The target is a DUF3558 domain-containing protein from Gordonia effusa, possibly a single domain of it. Its site is a sheet surface bearing Ile72, Ile76, Ile130 and Gln132, bordered by loops and a helix. Every structure and binding outcome described here is computed, not measured.

Target sequence: MPSSENSQASASLMSRVNPGNDGTTYEPCDALSSEVASSLKVNIGSQEDAAAATGQTARGCRWKLTDNRRWIISQIVGNSTSLSDYKASQADLKWRTDIIANGRTVAISEVNAATCSAHVQSQRSTVSTIAQFGSPQAPPIDEICNRAIAFTKATIDKMPP

The starting 63-residue minibinder is the first reference: QTFEEMVRRYGISNDDGEDSDWVIAFVPESELDGVVERLRKRFKNVTVRKVDEGLYNVEAFKN

Backbone model:
Amino acid sequence: MPSSENSQASASLMSRVNPGNDGTTYEPCDALSSEVASSLKVNIGSQEDAAAATGQTARGCRWKLTDNRRWIISQIVGNSTSLSDYKASQADLKWRTDIIANGRTVAISEVNAATCSAHVQSQRSTVSTIAQFGSPQAPPIDEICNRAIAFTKATIDKMPP
Amino acid sequence: QTFEEMVRRYGISNDDGEDSDWVIAFVPESELDGVVERLRKRFKNVTVRKVDEGLYNVEAFKN
């Protein structure tokens, strides 16, 4: 009998799957066509796995923008099975009034002066689009939020309700 | 781990480190203290924010 299932490293890899991150069939890393990426000024060639670190359970991708490398946009399927649970777990953030995109609620959180996120329920998962500007001299937070919202609107039709 | 290994592992910052005055990473809770310790040896300002259960965003700036 080992312990045998090799509960150490193997369990860590297998525990990357949970009810929240597996609650939708949506794949952020497959969401962008070249046309959509161009319209969002996303450098499609910069695509990287947002969850490459060992032990990380969110899944998705991140990109840089073509016109300014300091912009980073990530889209992940996180660990919350519902948007309401996610908002409750992050209640200390500054939440804006929800918007509606294609009949679906988009919740918006200002994480800090340089980071804004937009969130959508997809099946039993929360899909988060995180826009960040990688400099202490960030543009106005409204511009950052607009980037997260634009990416969300361009991909929301691929997120199963 | 080296700075380059940390960048590769946690997926951060602009091209080739040329704009590496800052680092943004999605860091699992079990690795957080080690990542922050490494970043503080290289960067003057390091901030940590929880983005999901057991998952943290870490930003670092030289100034």

V51N/D52T changes two binder residues that hydrogen-bond to the backbone or side chains around the site: Val51 to target Tyr86, and Asp52 to target Asn79. The variant is predicted to impair binding. Its placement is too uncertain to show why.

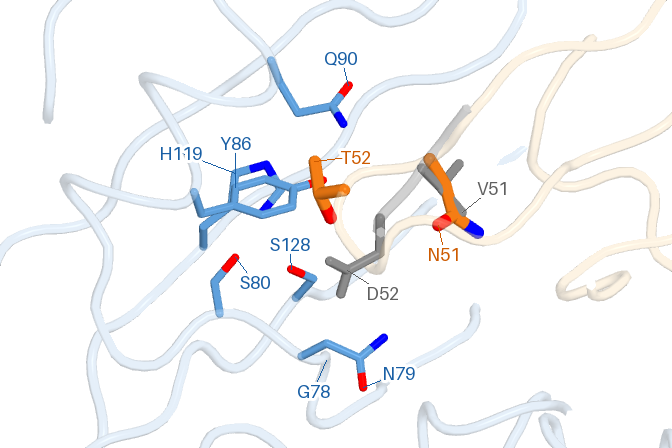
V51N/D52T is overlaid on the earlier pose near target Asn79 and Tyr86, with old side chains gray, new ones orange and target residues blue. In every panel, a dashed line is a polar contact in that particular model; the discussion ignores those that don't recur across predictions.

D15E/F61V alters Asp15, which pairs with target Lys64, and Phe61, which rests on target Ser135 and Pro136. The binder is expected to hold more loosely. Again, no reliable pose emerges.

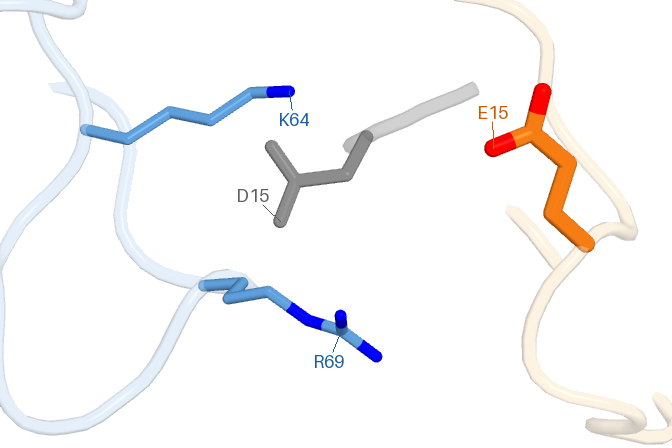
D15E is overlaid on the earlier pose near target Lys64 and Arg69.

W22F/E53P/E59M replaces Trp22, lying against target Ile72 and Gly134, and two glutamates that hydrogen-bond to target Asn79 and Thr115. Predicted affinity falls sharply. The complex cannot be modelled with confidence, so the cause stays open.

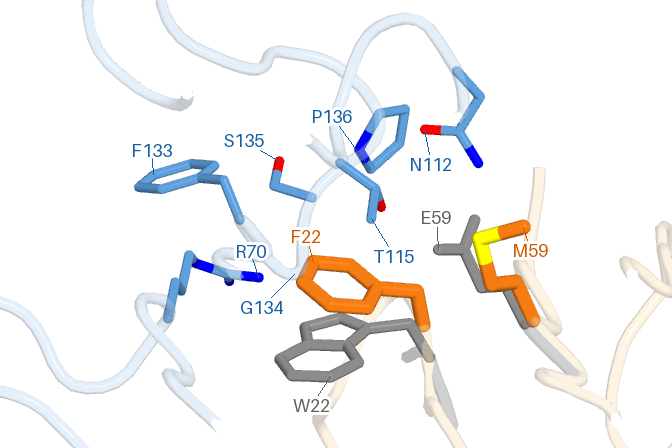
W22F and E59M are overlaid on the earlier pose near target Arg70, Thr115 and Gly134.

M6F/V51F changes Met6, which has no lasting target contact, and Val51, with its backbone bond to target Tyr86. This variant is a stronger predicted binder and becomes the reference. Phe51 keeps the bond and adds packing against target Ile76, Ser128 and Ile130. Phe6 makes no steady contact, so covering this largely nonpolar patch is the likelier explanation, though the changes are not tested apart.

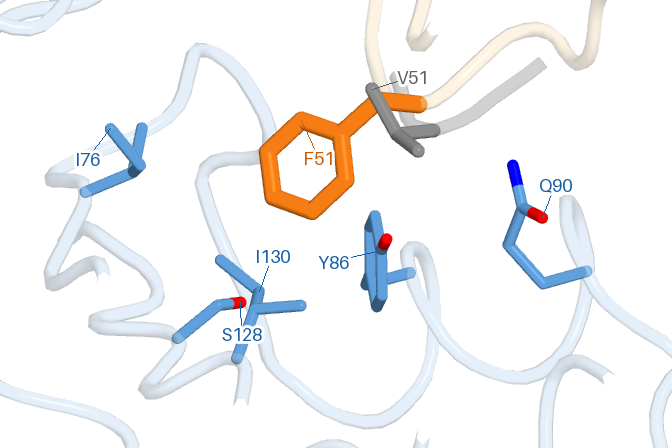
V51F is shown with target Ile76, Tyr86, Ser128 and Ile130.

D52H/E59H replaces Asp52, on target Gly78 and Asn79, and Glu59, now hydrogen-bonded to target Asn112, Thr115 and Gln132. It severely impairs modelled binding. His52 loses the bond to the Asn79 backbone, and His59 the bond to Asn112. The rings may fit these polar partners poorly.

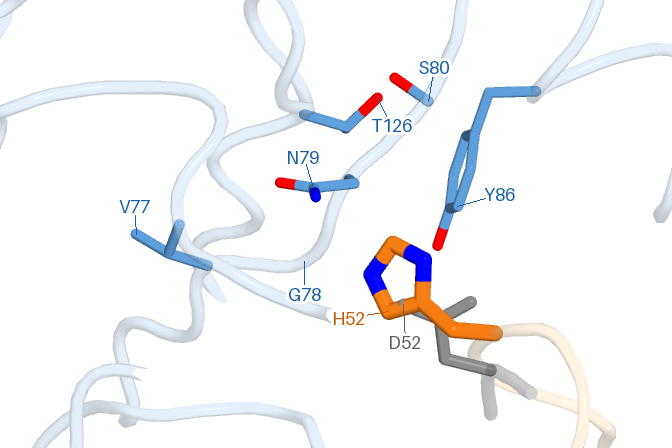
D52H is shown with target Gly78, Asn79 and Tyr86.

F51S/D52Y exchanges the ring on the target's isoleucine patch and the aspartate bonded to target Asn79. The binder is predicted to hold far more loosely. Ser51 only grazes the target, and Tyr52 reaches target Ala58, Ile76 and Tyr86 but lacks the Asn79 bond. A ring one position along apparently cannot make up for these losses.

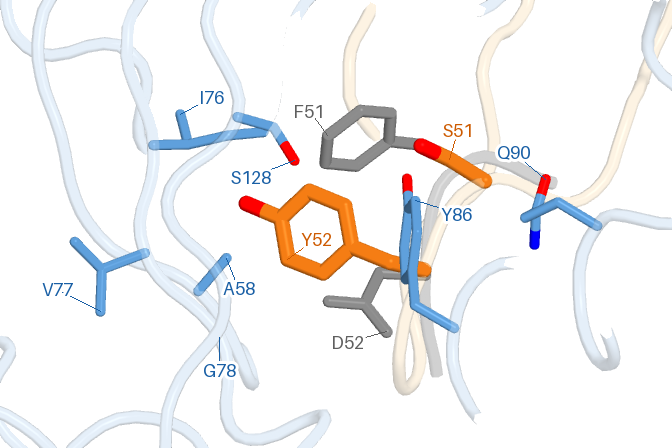
F51S/D52Y is shown with target Ala58, Ile76, Gly78 and Tyr86.

I12L/N14D changes a binder loop where Ile12 touches target Arg62, Lys64 and Ile72, and Asn14 bonds through its backbone to target Arg69. Computed affinity worsens. Leu12 adds target Glu48 and Asp14 pairs with target Arg70, but the Arg69 bond goes, as do binder bonds to target Arg62 and Gln132. Those losses may outweigh the new salt bridge.

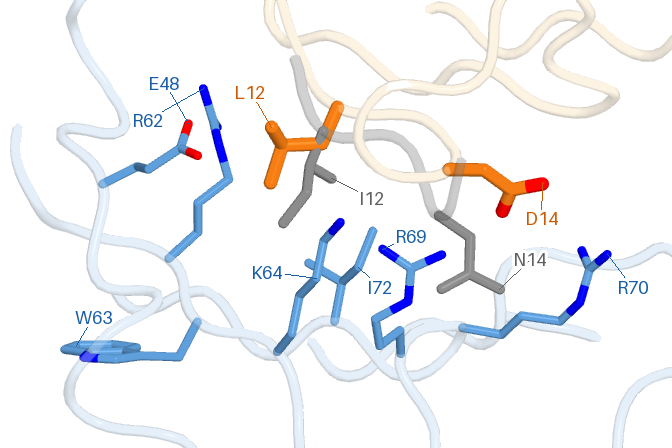
I12L/N14D is shown with target Glu48, Arg62, Arg69 and Arg70.

I12K/R49A/K50R alters Ile12 again, along with Arg49, which engages target Gln90, Asp92 and Leu93, and Lys50, backbone-bonded to Gln90. The variant is a weaker predicted binder. Lys12 pairs with target Glu48 and Arg50 adds a bond to Gln90, but Ala49 is too short to replace the arginine's contacts, a plausible cost.

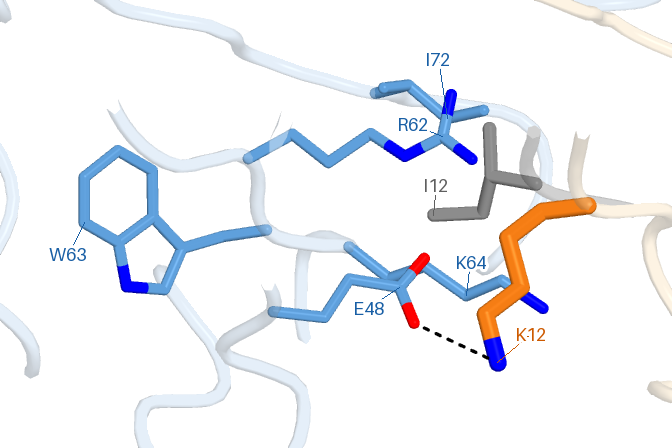
I12K is shown with target Glu48, Arg62, Lys64 and Ile72.

Y10R/W22F/E59M changes Tyr10, on target Ala53; Trp22, on target Arg70, Ile72 and Gly134; and Glu59, bonded around target Thr115. It improves predicted binding and becomes the reference. Arg10 only brushes Ala53, Phe22 keeps the tryptophan's partners, and Met59 lies against target Gln132. Methionine may help by sparing the cost of burying a charge. W22F and E59M also appeared with E53P, which casts suspicion on that proline, although the backgrounds differ.

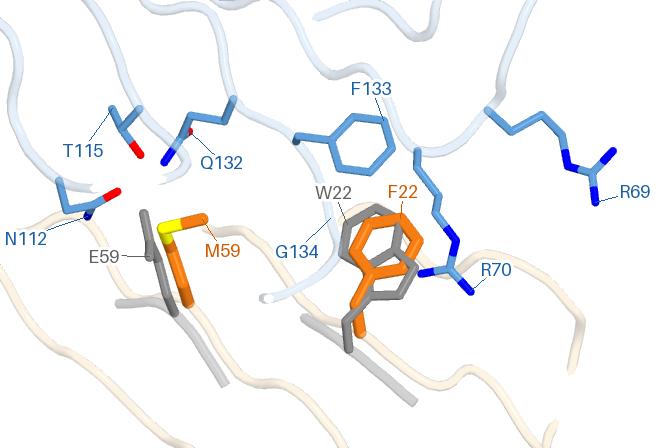
W22F and E59M are shown with target Arg70, Thr115, Gln132 and Gly134.

I24F/N57F replaces Ile24, on target Ile72 and Gln132, and Asn57, hydrogen-bonded to Gln132. The binder is expected to bind about as before, and the reference stands. Phe24 extends to target Phe133 and Gly134, while Phe57 trades the bond for packing and binder Phe26 leaves target Ile130. Gains and losses seem to cancel.

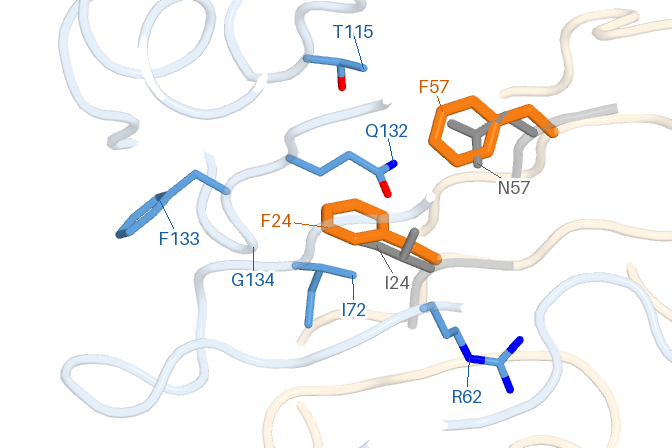
I24F/N57F is shown with target Ile72, Gln132, Phe133 and Gly134.

E31Y/N45D changes Glu31, which skims target Ala53, and Asn45, which has no steady contact. Predicted affinity improves, and the variant becomes the reference. Neither new residue holds the target. Elsewhere, binder Arg10 gains bonds to target Asp49 and Ala52, and binder Asp19 pairs with target Lys64. The benefit is probably indirect, and the contacts do not reveal how it arises.

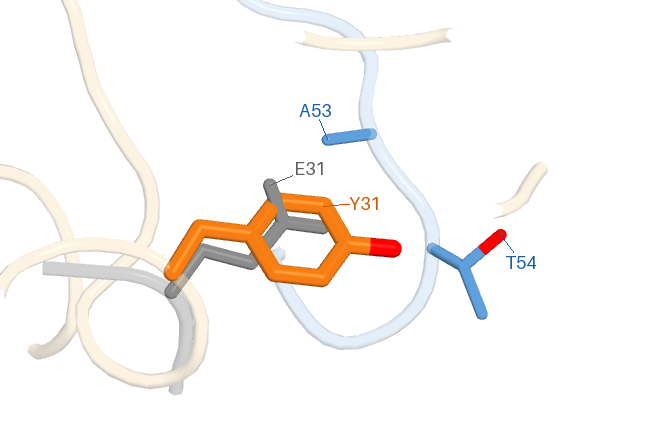
E31Y is shown with target Ala53 and Thr54.

F26Y/N57D alters Phe26, on target Ser74, Ile76 and Ile130, and Asn57, bonded to target Gln132. This is a weaker binder than the reference in the model. Asp57 keeps its bond, but Tyr26 retains only Ile76, suggesting that the added hydroxyl suits this patch poorly.

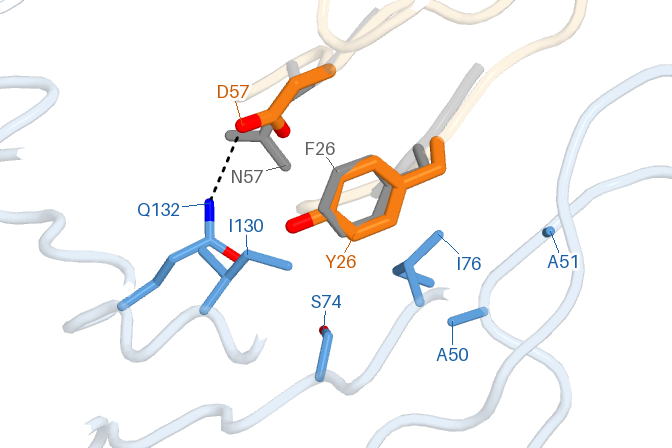
F26Y/N57D is shown with target Ser74, Ile76, Ile130 and Gln132.

F22K/R49G/F51L replaces Phe22, on target Arg70 and Gly134; Arg49, paired with target Asp92; and Phe51, on the target's isoleucines. It impairs predicted binding. Lys22 brings positive charge near target Lys64 and Arg69, Gly49 loses the salt bridge, and Leu51 keeps target Ile130 but leaves Ile76. Any of these could contribute.

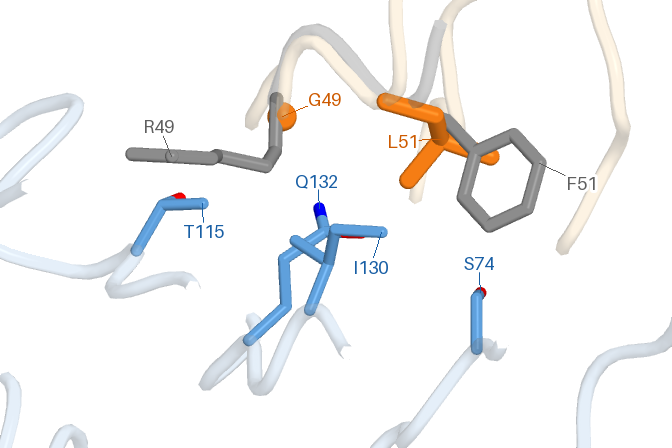
F51L and R49G are shown near target Ser74, Thr115, Ile130 and Gln132, with the old binder overlaid on the new pose.

F6Y/F22Y/F26R changes Phe6, at the fringe near target Ala53, and the two rings on target Arg70 and the isoleucine patch. The binder is expected to hold more loosely. Tyr6 stays peripheral, Tyr22 adds a bond to the target Arg69 backbone, and Arg26 bonds to target Ser74 but leaves Ile76. As with Tyr26, a more polar side chain covers less of the patch, which may explain the decline.

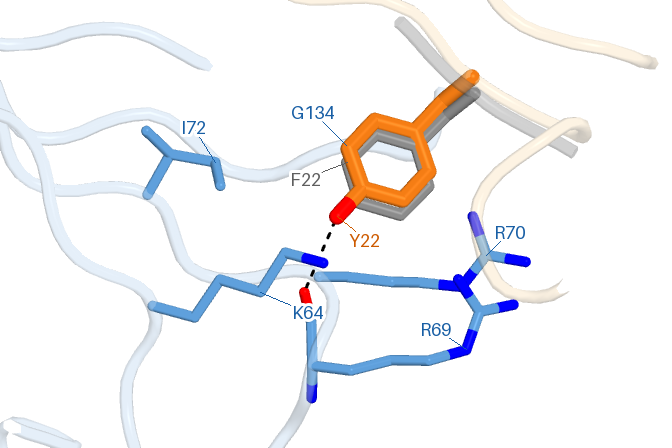
F22Y is shown with target Arg69, Arg70 and Gly134.

F6Y/D21T/I24L alters the peripheral Phe6; Asp21, paired with target Arg69 and Arg70; and Ile24, on target Ile72 and Gln132. Computed affinity drops steeply. Tyr6 and Leu24 gain some packing, but Thr21 loses both salt bridges, and those from binder Arg10 to target Asp49 and binder Asp19 to target Lys64 also break. Lost charge pairing is the likely cause.

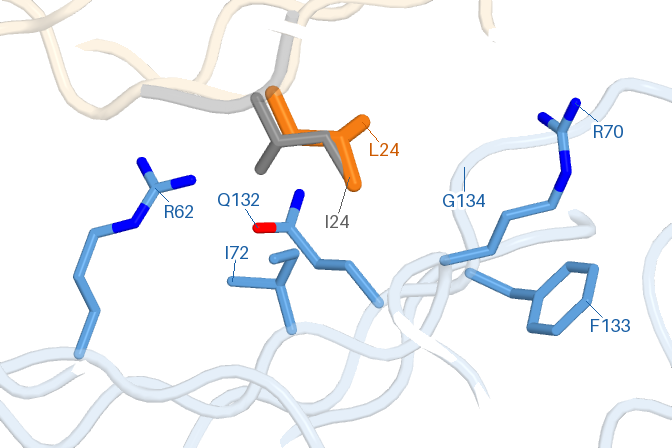
I24L is shown with target Arg62, Ile72, Gln132 and Gly134.

R10Y/M59E restores the starting residues in place of Arg10, bonded to target Asp49 and Ala52, and Met59, on target Gln132. The variant is a far weaker predicted binder. The pose shifts: Glu59 bonds to target Thr115 and Gln132, but Tyr10 hardly reaches the target and binder Asp19 loses its salt bridges. At least one of Arg10 and Met59 therefore seems important.

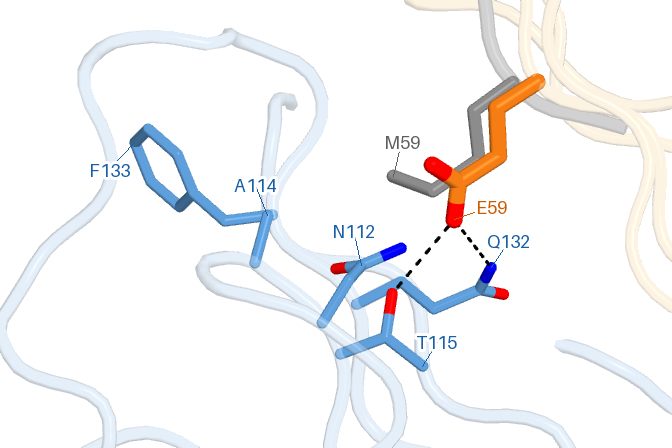
M59E is shown with target Asn112, Thr115 and Gln132.

The best design carries M6F/Y10R/W22F/E31Y/N45D/V51F/E59M. Its interface is confidently modelled, and it is predicted to bind far better than the start.

Final sequence: QTFEEFVRRRGISNDDGEDSDFVIAFVPESYLDGVVERLRKRFKDVTVRKFDEGLYNVMAFKN

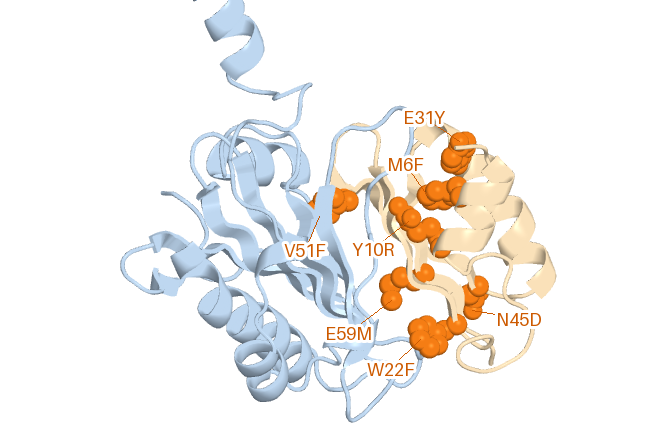
The final complex shows the target in pale blue, the binder in pale orange and the changed side chains as orange spheres.

The predictions favor a nonpolar center with matched charges around it, though every variant combines changes and single-position preferences remain inferences. At the center, binder positions 26 and 51 suit phenylalanine over target Ile76 and Ile130. Binder Phe22, Ile24 and Met59 extend the packing across target Arg70, Ile72, Gln132 and Gly134, with Phe61 on the adjoining target loop. Paired phenylalanines at binder positions 24 and 57 are tolerated without gain.

At the rim, the models favor binder Asp19 and Asp21 facing target Lys64, Arg69 and Arg70, and binder Arg10 and Arg49 facing target Asp49 and Asp92. Binder Asp52 bonds to the target Asn79 backbone, while the binder backbone at positions 50 and 51 holds target Gln90 and Tyr86. The predictions argue against polar side chains at binder positions 26 and 51, positive charge at 22, bulky rings at 52, and trading the rim's salt bridges for extra packing.